# Fitting a nanobody to a SnoaL-like polyketide cyclase

A tryptophan sits on a strand of this SnoaL-like polyketide cyclase from Actinomycetes, amid hydrophobic side chains with charged residues nearby. What does such a surface ask of a nanobody? Every structure and outcome here is a computed prediction, untested by experiment.

Target: MATEGQMNVPRRYRATGPHETRQLIAKIRTAFPDAKFALQQRIEDDKGGVAFVWSVRGTHSGEVDGYSPTGAPATMTIVTSAITAPSGAR

Starting nanobody: EVQLVESGGGLVQPGGSLTLSCAASGFTFSNYTMAWYRQAPGKKRELVAGIDTDSDTVYMDSVKGRFTISRDNAKNSVYLQMNSLRAEDTAVYYCAAFAIFDGVKEYWGQGTLVTVSS

A model of the two together, with the target as the first chain:
Amino acid sequence: MATEGQMNVPRRYRATGPHETRQLIAKIRTAFPDAKFALQQRIEDDKGGVAFVWSVRGTHSGEVDGYSPTGAPATMTIVTSAITAPSGAR
Amino acid sequence: EVQLVESGGGLVQPGGSLTLSCAASGFTFSNYTMAWYRQAPGKKRELVAGIDTDSDTVYMDSVKGRFTISRDNAKNSVYLQMNSLRAEDTAVYYCAAFAIFDGVKEYWGQGTLVTVSS
């Protein structure tokens, strides 16, 4: 199930690297200020890359990307990926 | 300083039981997804069980019905009750913590060895 969820996640719900990840999280928190993230899967590849599959739950109370707030509880799946060690300068 | 300290590993016979504990410090425990991973020699590290901030749980198929993950936010602790242990459960078991704030946060313990052997 988690593997299928990662492969089926829409492009706008995927982020690679720290910059895209910060932007995706900020968009999610604009739409869902109460967002809670639960890790569903952590996937390592042969090159040391890591992907995280998250279940996101919250109340749709903000406007984002053409969607007016509904006030309803919502869930969604996102994928965040890192290619190298996340905190190292060079 | 973030710390995750596992305990409760040891040698146990097949069919036996063991409880692993993980004590956490240095972060707001109730905001983190907690998990147990294991790694046997020569194998990839694999998710055993996870428990989210609302205490919803997930398990790998081979441990369902035998293992139970739980958390105690007042004690900043996560537990893994392992029953009906088998030789294939032999591994180093790691406590891990995951959250997203302005990026992904990922912390790991040093591991505790579980050996299931006659």

Numbering runs sequentially along each chain, without an antibody scheme. Initially, the binder's CDR3 residues F98, I100 and V104 gather around that tryptophan, W54. Binder D54, E106 and R45 form salt bridges with target K36, R42 and E44, respectively. Each design mutates the best nanobody so far, the incumbent, and is compared with it.

## 1. D56S

Is the D56S variant worse at binding than the starting nanobody? No, it is predicted to be about equivalent. The CDR2 aspartate has no stable partner, and serine only grazes target R57. Binder D52 stops resting on target A38, at no evident cost. The starting design remains the incumbent.

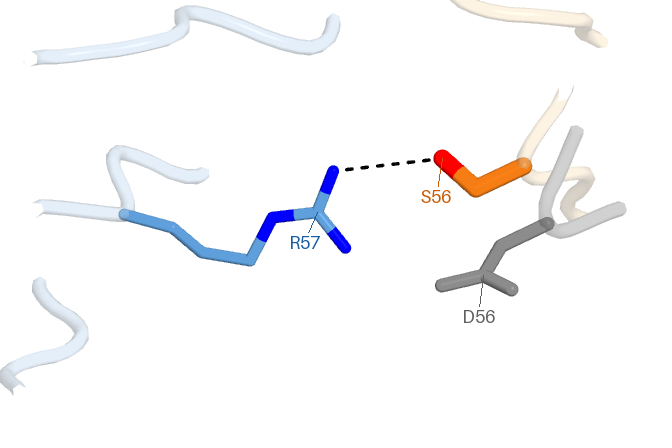
D56S near target R57, with the old side chain in gray, the new one in orange and the target in blue. Dashes in these pictures mark polar contacts in a single prediction; the text counts only contacts that most of the models share.

## 2. V58K

How would you describe the impact of V58K on binding? Strongly positive, the prediction says. Valine at this CDR2 position makes no lasting contact, while lysine just reaches target Q40. A long side chain ending in an amine plausibly suits that polar neighbor, though so faint a contact hardly explains so large a gain. V58K is carried forward.

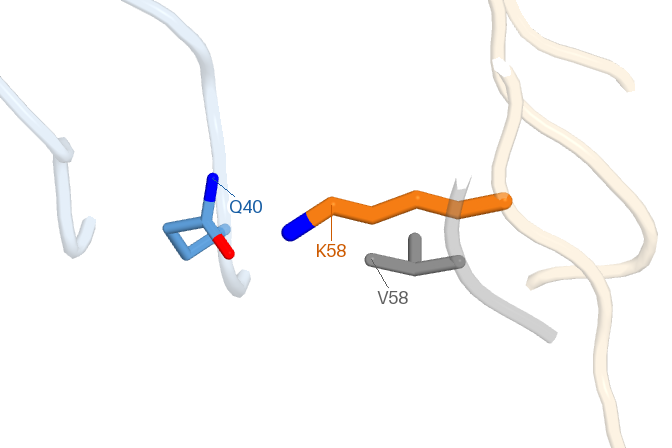
V58K beside target Q40.

## 3. I100V/G103Y/E106L

Is I100V/G103Y/E106L worth pursuing? No, it is expected to bind far worse. In the incumbent's CDR3, I100 nestles against target I25, F37 and W54, G103 skims a target helix, and E106 pairs with target R42. The variant cannot be placed reliably, so we cannot say whether a smaller anchor, added bulk or lost charge is responsible.

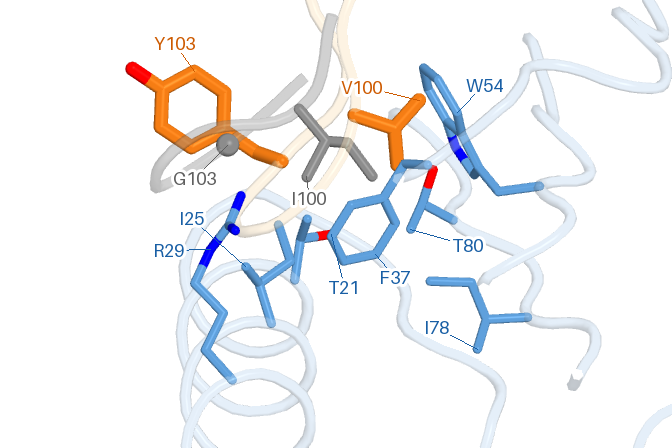
I100V and G103Y laid onto the incumbent's pose, near target T21, I25, F37 and W54.

## 4. F101D/D102F/E106F

Does F101D/D102F/E106F bind worse than the incumbent? Yes, far worse in the prediction, which yields no dependable pose. Binder F101 and D102 only brush the target's helical residues, whereas E106 bridges to target R42, leans on F52 and has a backbone hydrogen bond with R90. Losing the glutamate is the natural suspect, but it is not isolated.

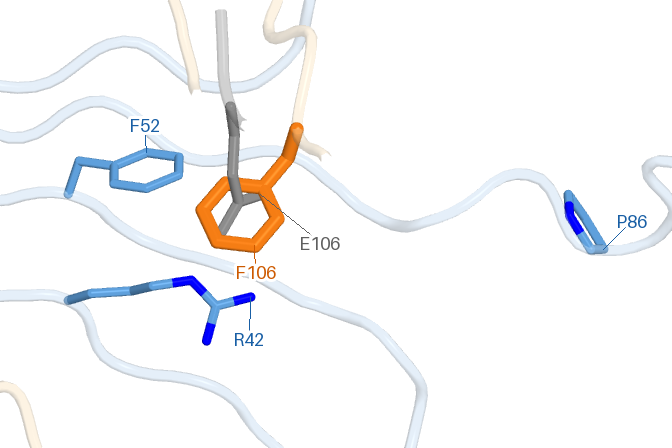
E106F with target R42, F52 and P86.

## 5. F101I/E106I/Y107F

What does F101I/E106I/Y107F do to binding? The computed effect is strongly negative, and the pose is uncertain. In the incumbent, F101 and Y107 make only glancing contacts, the latter with target R90. Again a hydrophobic residue replaces binder E106, which suggests, without proving, that target R42 needs an acidic partner.

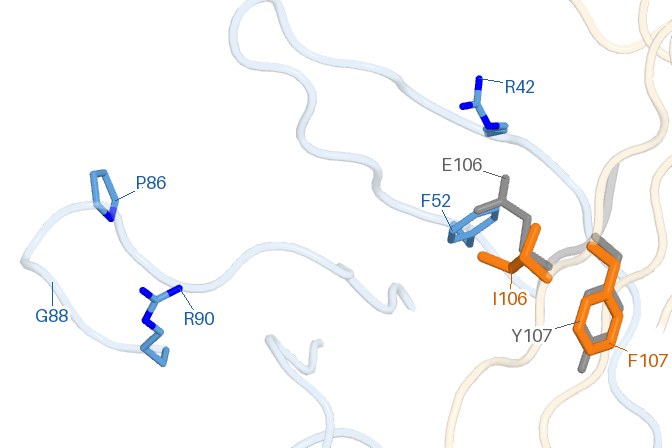
E106I and Y107F near target R42, F52 and R90.

## 6. K58N

Is K58N worth pursuing for binding? No, it is predicted to bind worse. The binder's light contact with target Q40 disappears. Asparagine can form hydrogen bonds, but it is shorter than lysine and uncharged, as valine is, so reach or charge probably matters here. K58 stays.

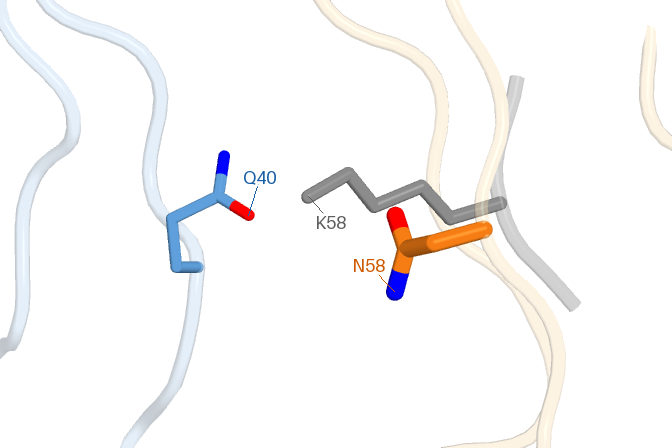
K58N beside target Q40.

## 7. A99V/E106Q/Y107V

Is A99V/E106Q/Y107V a worse binder than the incumbent? Yes, it is modelled as far worse, and it docks differently. Binder Q106 now grazes target T70 instead of pairing with R42, and the new valines lose the faint contacts with target W54 and R90. Glutamine keeps glutamate's shape without its charge, which points toward the salt bridge, although either valine could contribute.

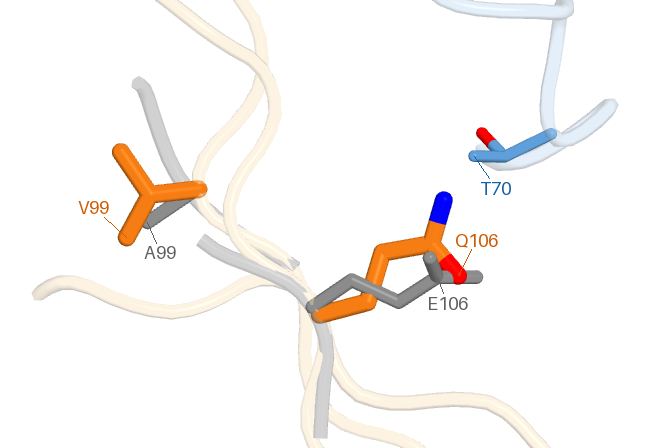
E106Q and A99V with target T70, the old binder laid onto the new pose.

## 8. K58N/F101R/V104I

How would you describe the impact of K58N/F101R/V104I? Negative, according to the prediction. Binder I104 adds target T21 to its contacts with F52 and W54, and framework K44 gains a salt bridge to target D46. Binder R101, like the phenylalanine, only skims target I25 and R29, while N58 loses target Q40. Since K58N alone also ranks lower, the other mutations are hard to judge.

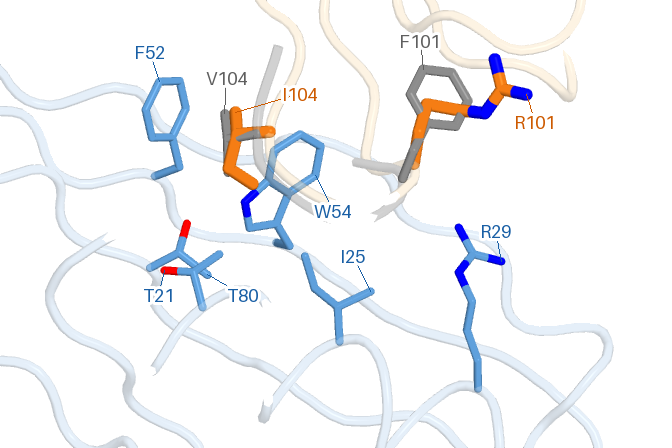
V104I and F101R among target T21, I25, R29, F52 and W54.

## 9. I100F

Should we pursue I100F? No, its predicted binding is far worse. The ring keeps target I25, F37 and W54 and reaches T21, I78 and T80 too, but the backbone hydrogen bond with target R29 is gone. Perhaps the larger side chain displaces CDR3. Touching more of a surface need not mean fitting it better.

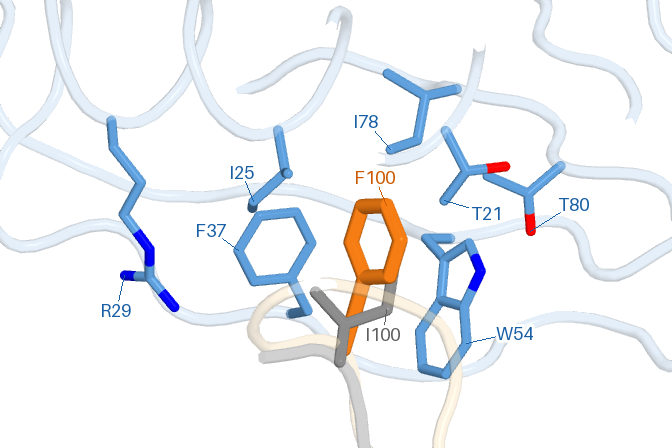
I100F among target I25, R29, F37, W54, I78 and T80.

## 10. F101D

Is F101D worse at binding than the incumbent? No, it is predicted to be better. Phenylalanine makes little contact with target I25 and R29, whereas the aspartate residue forms a backbone hydrogen bond with R29. A small acid plausibly sits more comfortably beside that arginine. F101D is carried forward, and its presence in design 4 shows how a combination can hide a useful mutation.

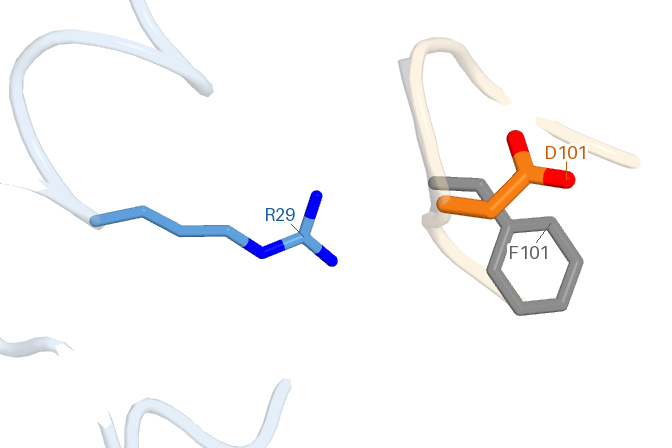
F101D beside target R29.

## 11. T53V/S55G/A99G

What impact would you expect from T53V/S55G/A99G? A positive one, as computed. In CDR2, V53 settles against target A38, where threonine had no lasting contact, and position 55 stays unengaged. In CDR3, G99 grazes target W54 as alanine did. Binder D54 loses its bridge to target K36, and binder W108 leaves target R42. Swapping a hydroxyl for a methyl may suit A38, and glycines may relax the loops, but the effects cannot be separated. All three mutations are carried forward.

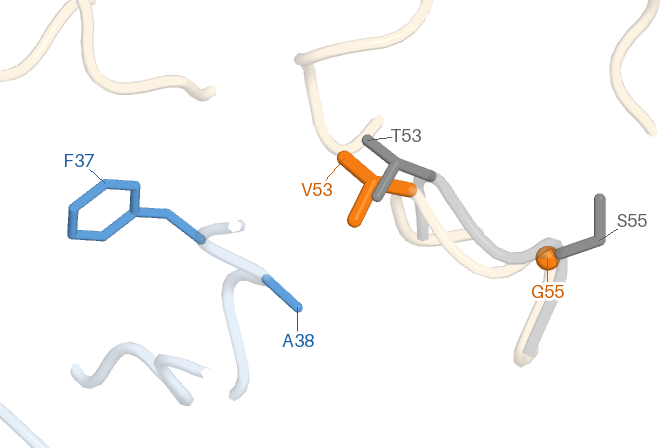
T53V and S55G near target F37 and A38.

## 12. D101R

Is D101R worth pursuing? No, it is expected to bind far worse. The new arginine lies against target F37 but brings positive charge close to target R29. Binder residues 100 and 101 lose their backbone hydrogen bonds with R29, V53 leaves target A38, and V104 leaves target W54, although D54 regains target K36. Repulsion probably unsettles the fit.

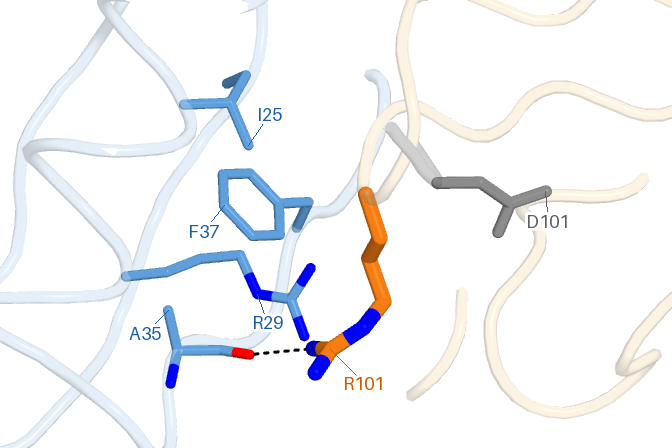
D101R with target I25, R29, A35 and F37.

## 13. F98V/G99E/I100W

Does F98V/G99E/I100W bind worse than the incumbent? Yes, it is predicted to be far worse, with no trustworthy pose. Binder F98 ordinarily covers target L39, R42 and F52. This design shrinks it, puts an acid where glycine skimmed target W54, and enlarges the anchor at 100. Any of these could spoil the hydrophobic center.

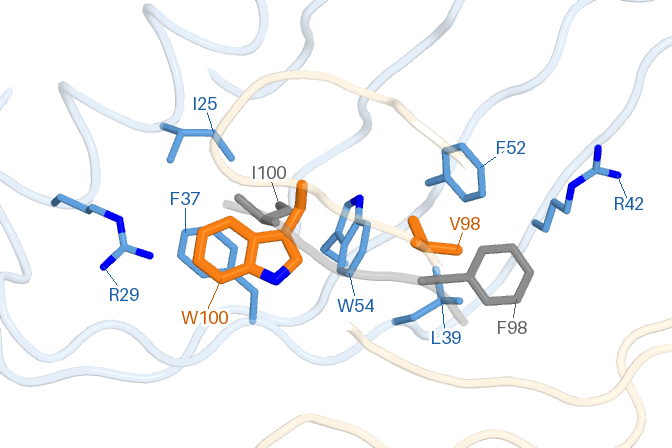
I100W and F98V with target I25, F37, L39, F52 and W54.

## 14. T33N/K58N/K105S

How does T33N/K58N/K105S affect binding? Very negatively, by prediction. In the current incumbent, K58 hydrogen-bonds to the backbone and side chain of target Q40, and asparagine gives this up. In CDR1, N33 bonds to the backbone of target F37 instead of L39. Binder S105 gains contact with target F52, but I100 and D101 lose their backbone bonds with target R29. The damage may well be shared among the loops.

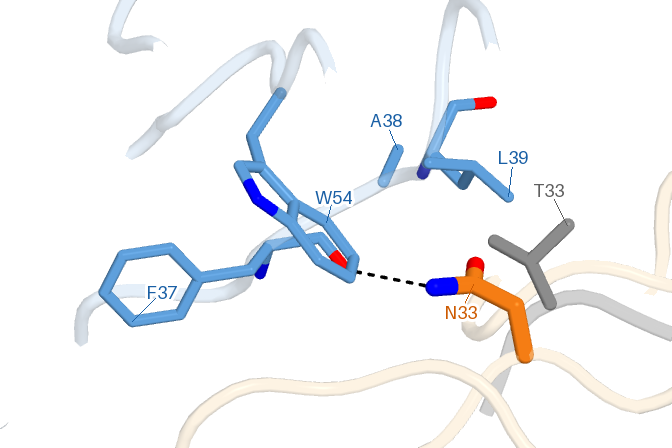
T33N beside target F37, A38, L39 and W54.

## 15. I100Y

Is I100Y worth taking further? No, modelled binding is worse. Tyrosine meets target T21, I25 and F37 but gives up W54, and binder residues 100 and 101 both lose their backbone bonds with target R29. As with phenylalanine, an aromatic ring seems to fit only at the expense of the loop's backbone contact.

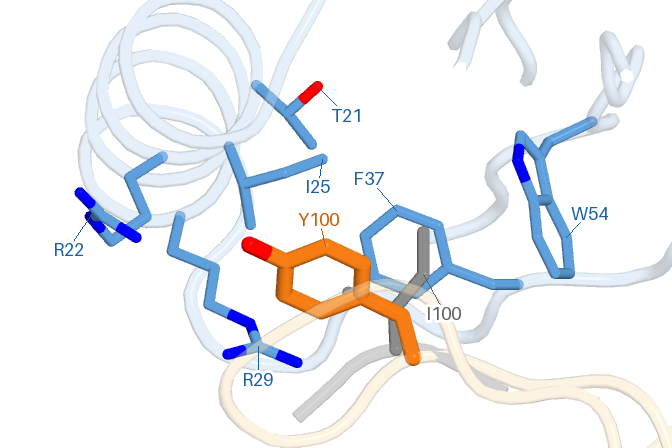
I100Y among target T21, I25, R29, F37 and W54.

## 16. D102Y

Is D102Y worse at binding than the incumbent? No, the prediction puts them about level. Aspartate and tyrosine alike merely brush target R22 and I25, so this CDR3 side chain appears to lie at the rim of the interface. The incumbent stays.

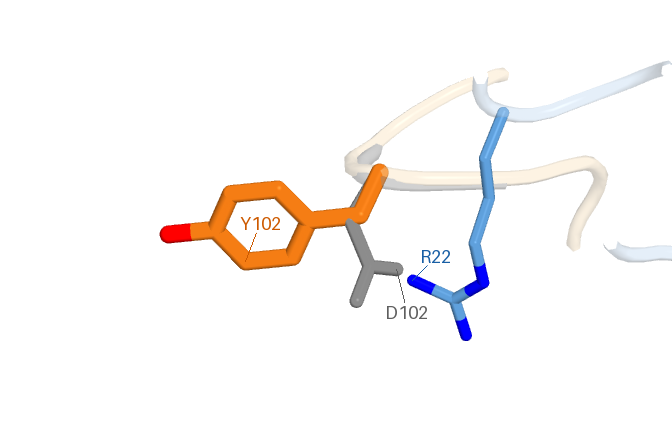
D102Y near target R22.

## 17. K58N/F98M/D102E

How would you describe the impact of K58N/F98M/D102E? Negative, as modelled. Binder M98 keeps target L39 but loses R42 and F52, perhaps because a flexible chain covers less than a flat ring. Binder N58 again forfeits target Q40, and E102 remains peripheral. With K58N present, we cannot assign the decline to methionine.

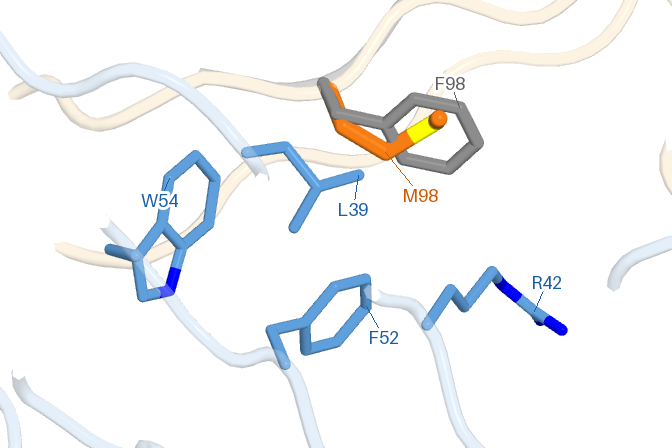
F98M with target L39, R42, F52 and W54.

## 18. D102F

Is D102F worth pursuing? Not for binding, which is predicted to be essentially unchanged. Phenylalanine only skims target R22 and I25, as aspartate does, and presumably buries too little surface to matter. The incumbent keeps D102.

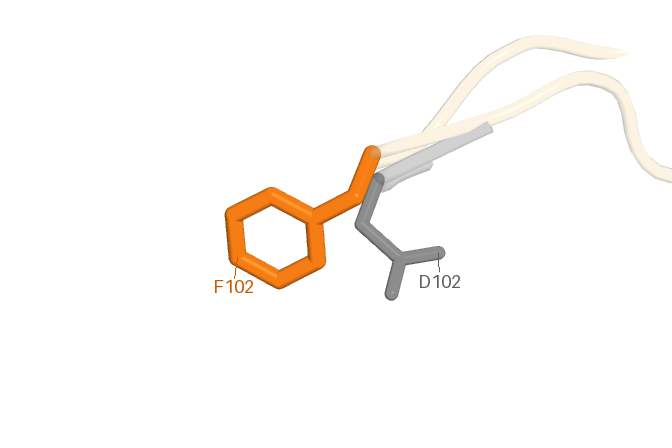
D102F, with no target residue close enough to be drawn.

## 19. T33N/V53T/K58N

Is T33N/V53T/K58N a worse binder than the incumbent? Yes, far worse by computation. Binder N33 bonds to the backbones of target F37 and L39, while binder D54 and D101 gain salt bridges with target K36 and R29, respectively. Against that, T53 leaves target A38, N58 leaves target Q40, and CDR3 loses its backbone bonds with R29. The new polar contacts apparently cannot compensate, though no single mutation can be blamed.

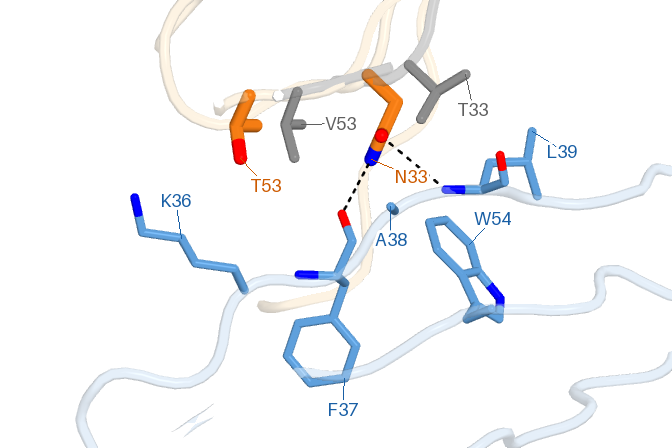
T33N and V53T along target K36, F37, A38 and L39.

## What does this target want?

The best overall is design 11, predicted to bind far better than the start through a confidently modelled interface. Relative to the starting nanobody, it carries T53V/S55G/V58K/A99G/F101D.

Final nanobody: EVQLVESGGGLVQPGGSLTLSCAASGFTFSNYTMAWYRQAPGKKRELVAGIDVDGDTKYMDSVKGRFTISRDNAKNSVYLQMNSLRAEDTAVYYCAAFGIDDGVKEYWGQGTLVTVSS

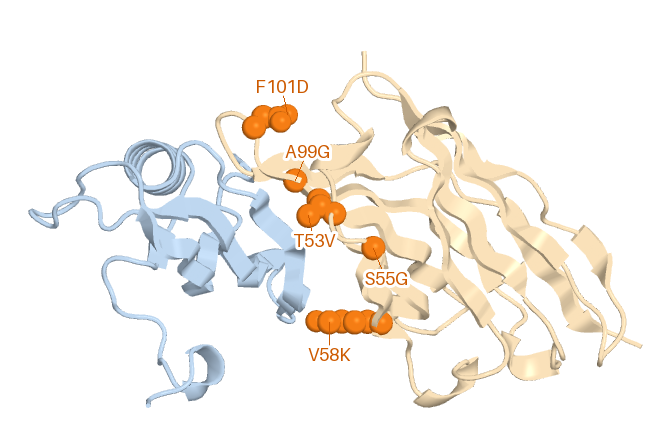
The final complex, with the target in pale blue, the binder in pale orange and side chains that differ from the start as orange spheres.

The predictions favor a hydrophobic CDR3 center of the proper size: phenylalanine at 98 over target L39, R42 and F52, isoleucine at 100 against target I25, F37 and W54, and a branched aliphatic residue at 104 on target F52 and W54. Around it they favor acids near the target's arginines, with aspartate at 101 beside R29 and glutamate at 106 paired with R42. The evidence for binder positions 98, 104 and 106 comes only from contacts and combined mutations.

Along the target's strand, the predictions favor lysine at 58 to reach Q40 and, less certainly, threonine at 33 against L39 and valine at 53 on A38. Binder K44, R45 and D54 complete the final interface through salt bridges with target D46, E44 and R57, respectively. Binder positions 56 and 102 tolerate the substitutions tried.

The predictions argue against aromatic rings at binder position 100, arginine in place of D101, short side chains at 58 and, probably, removing the charge at 106. They also disfavor added contacts that come at the cost of CDR3's backbone hydrogen bonds with target R29.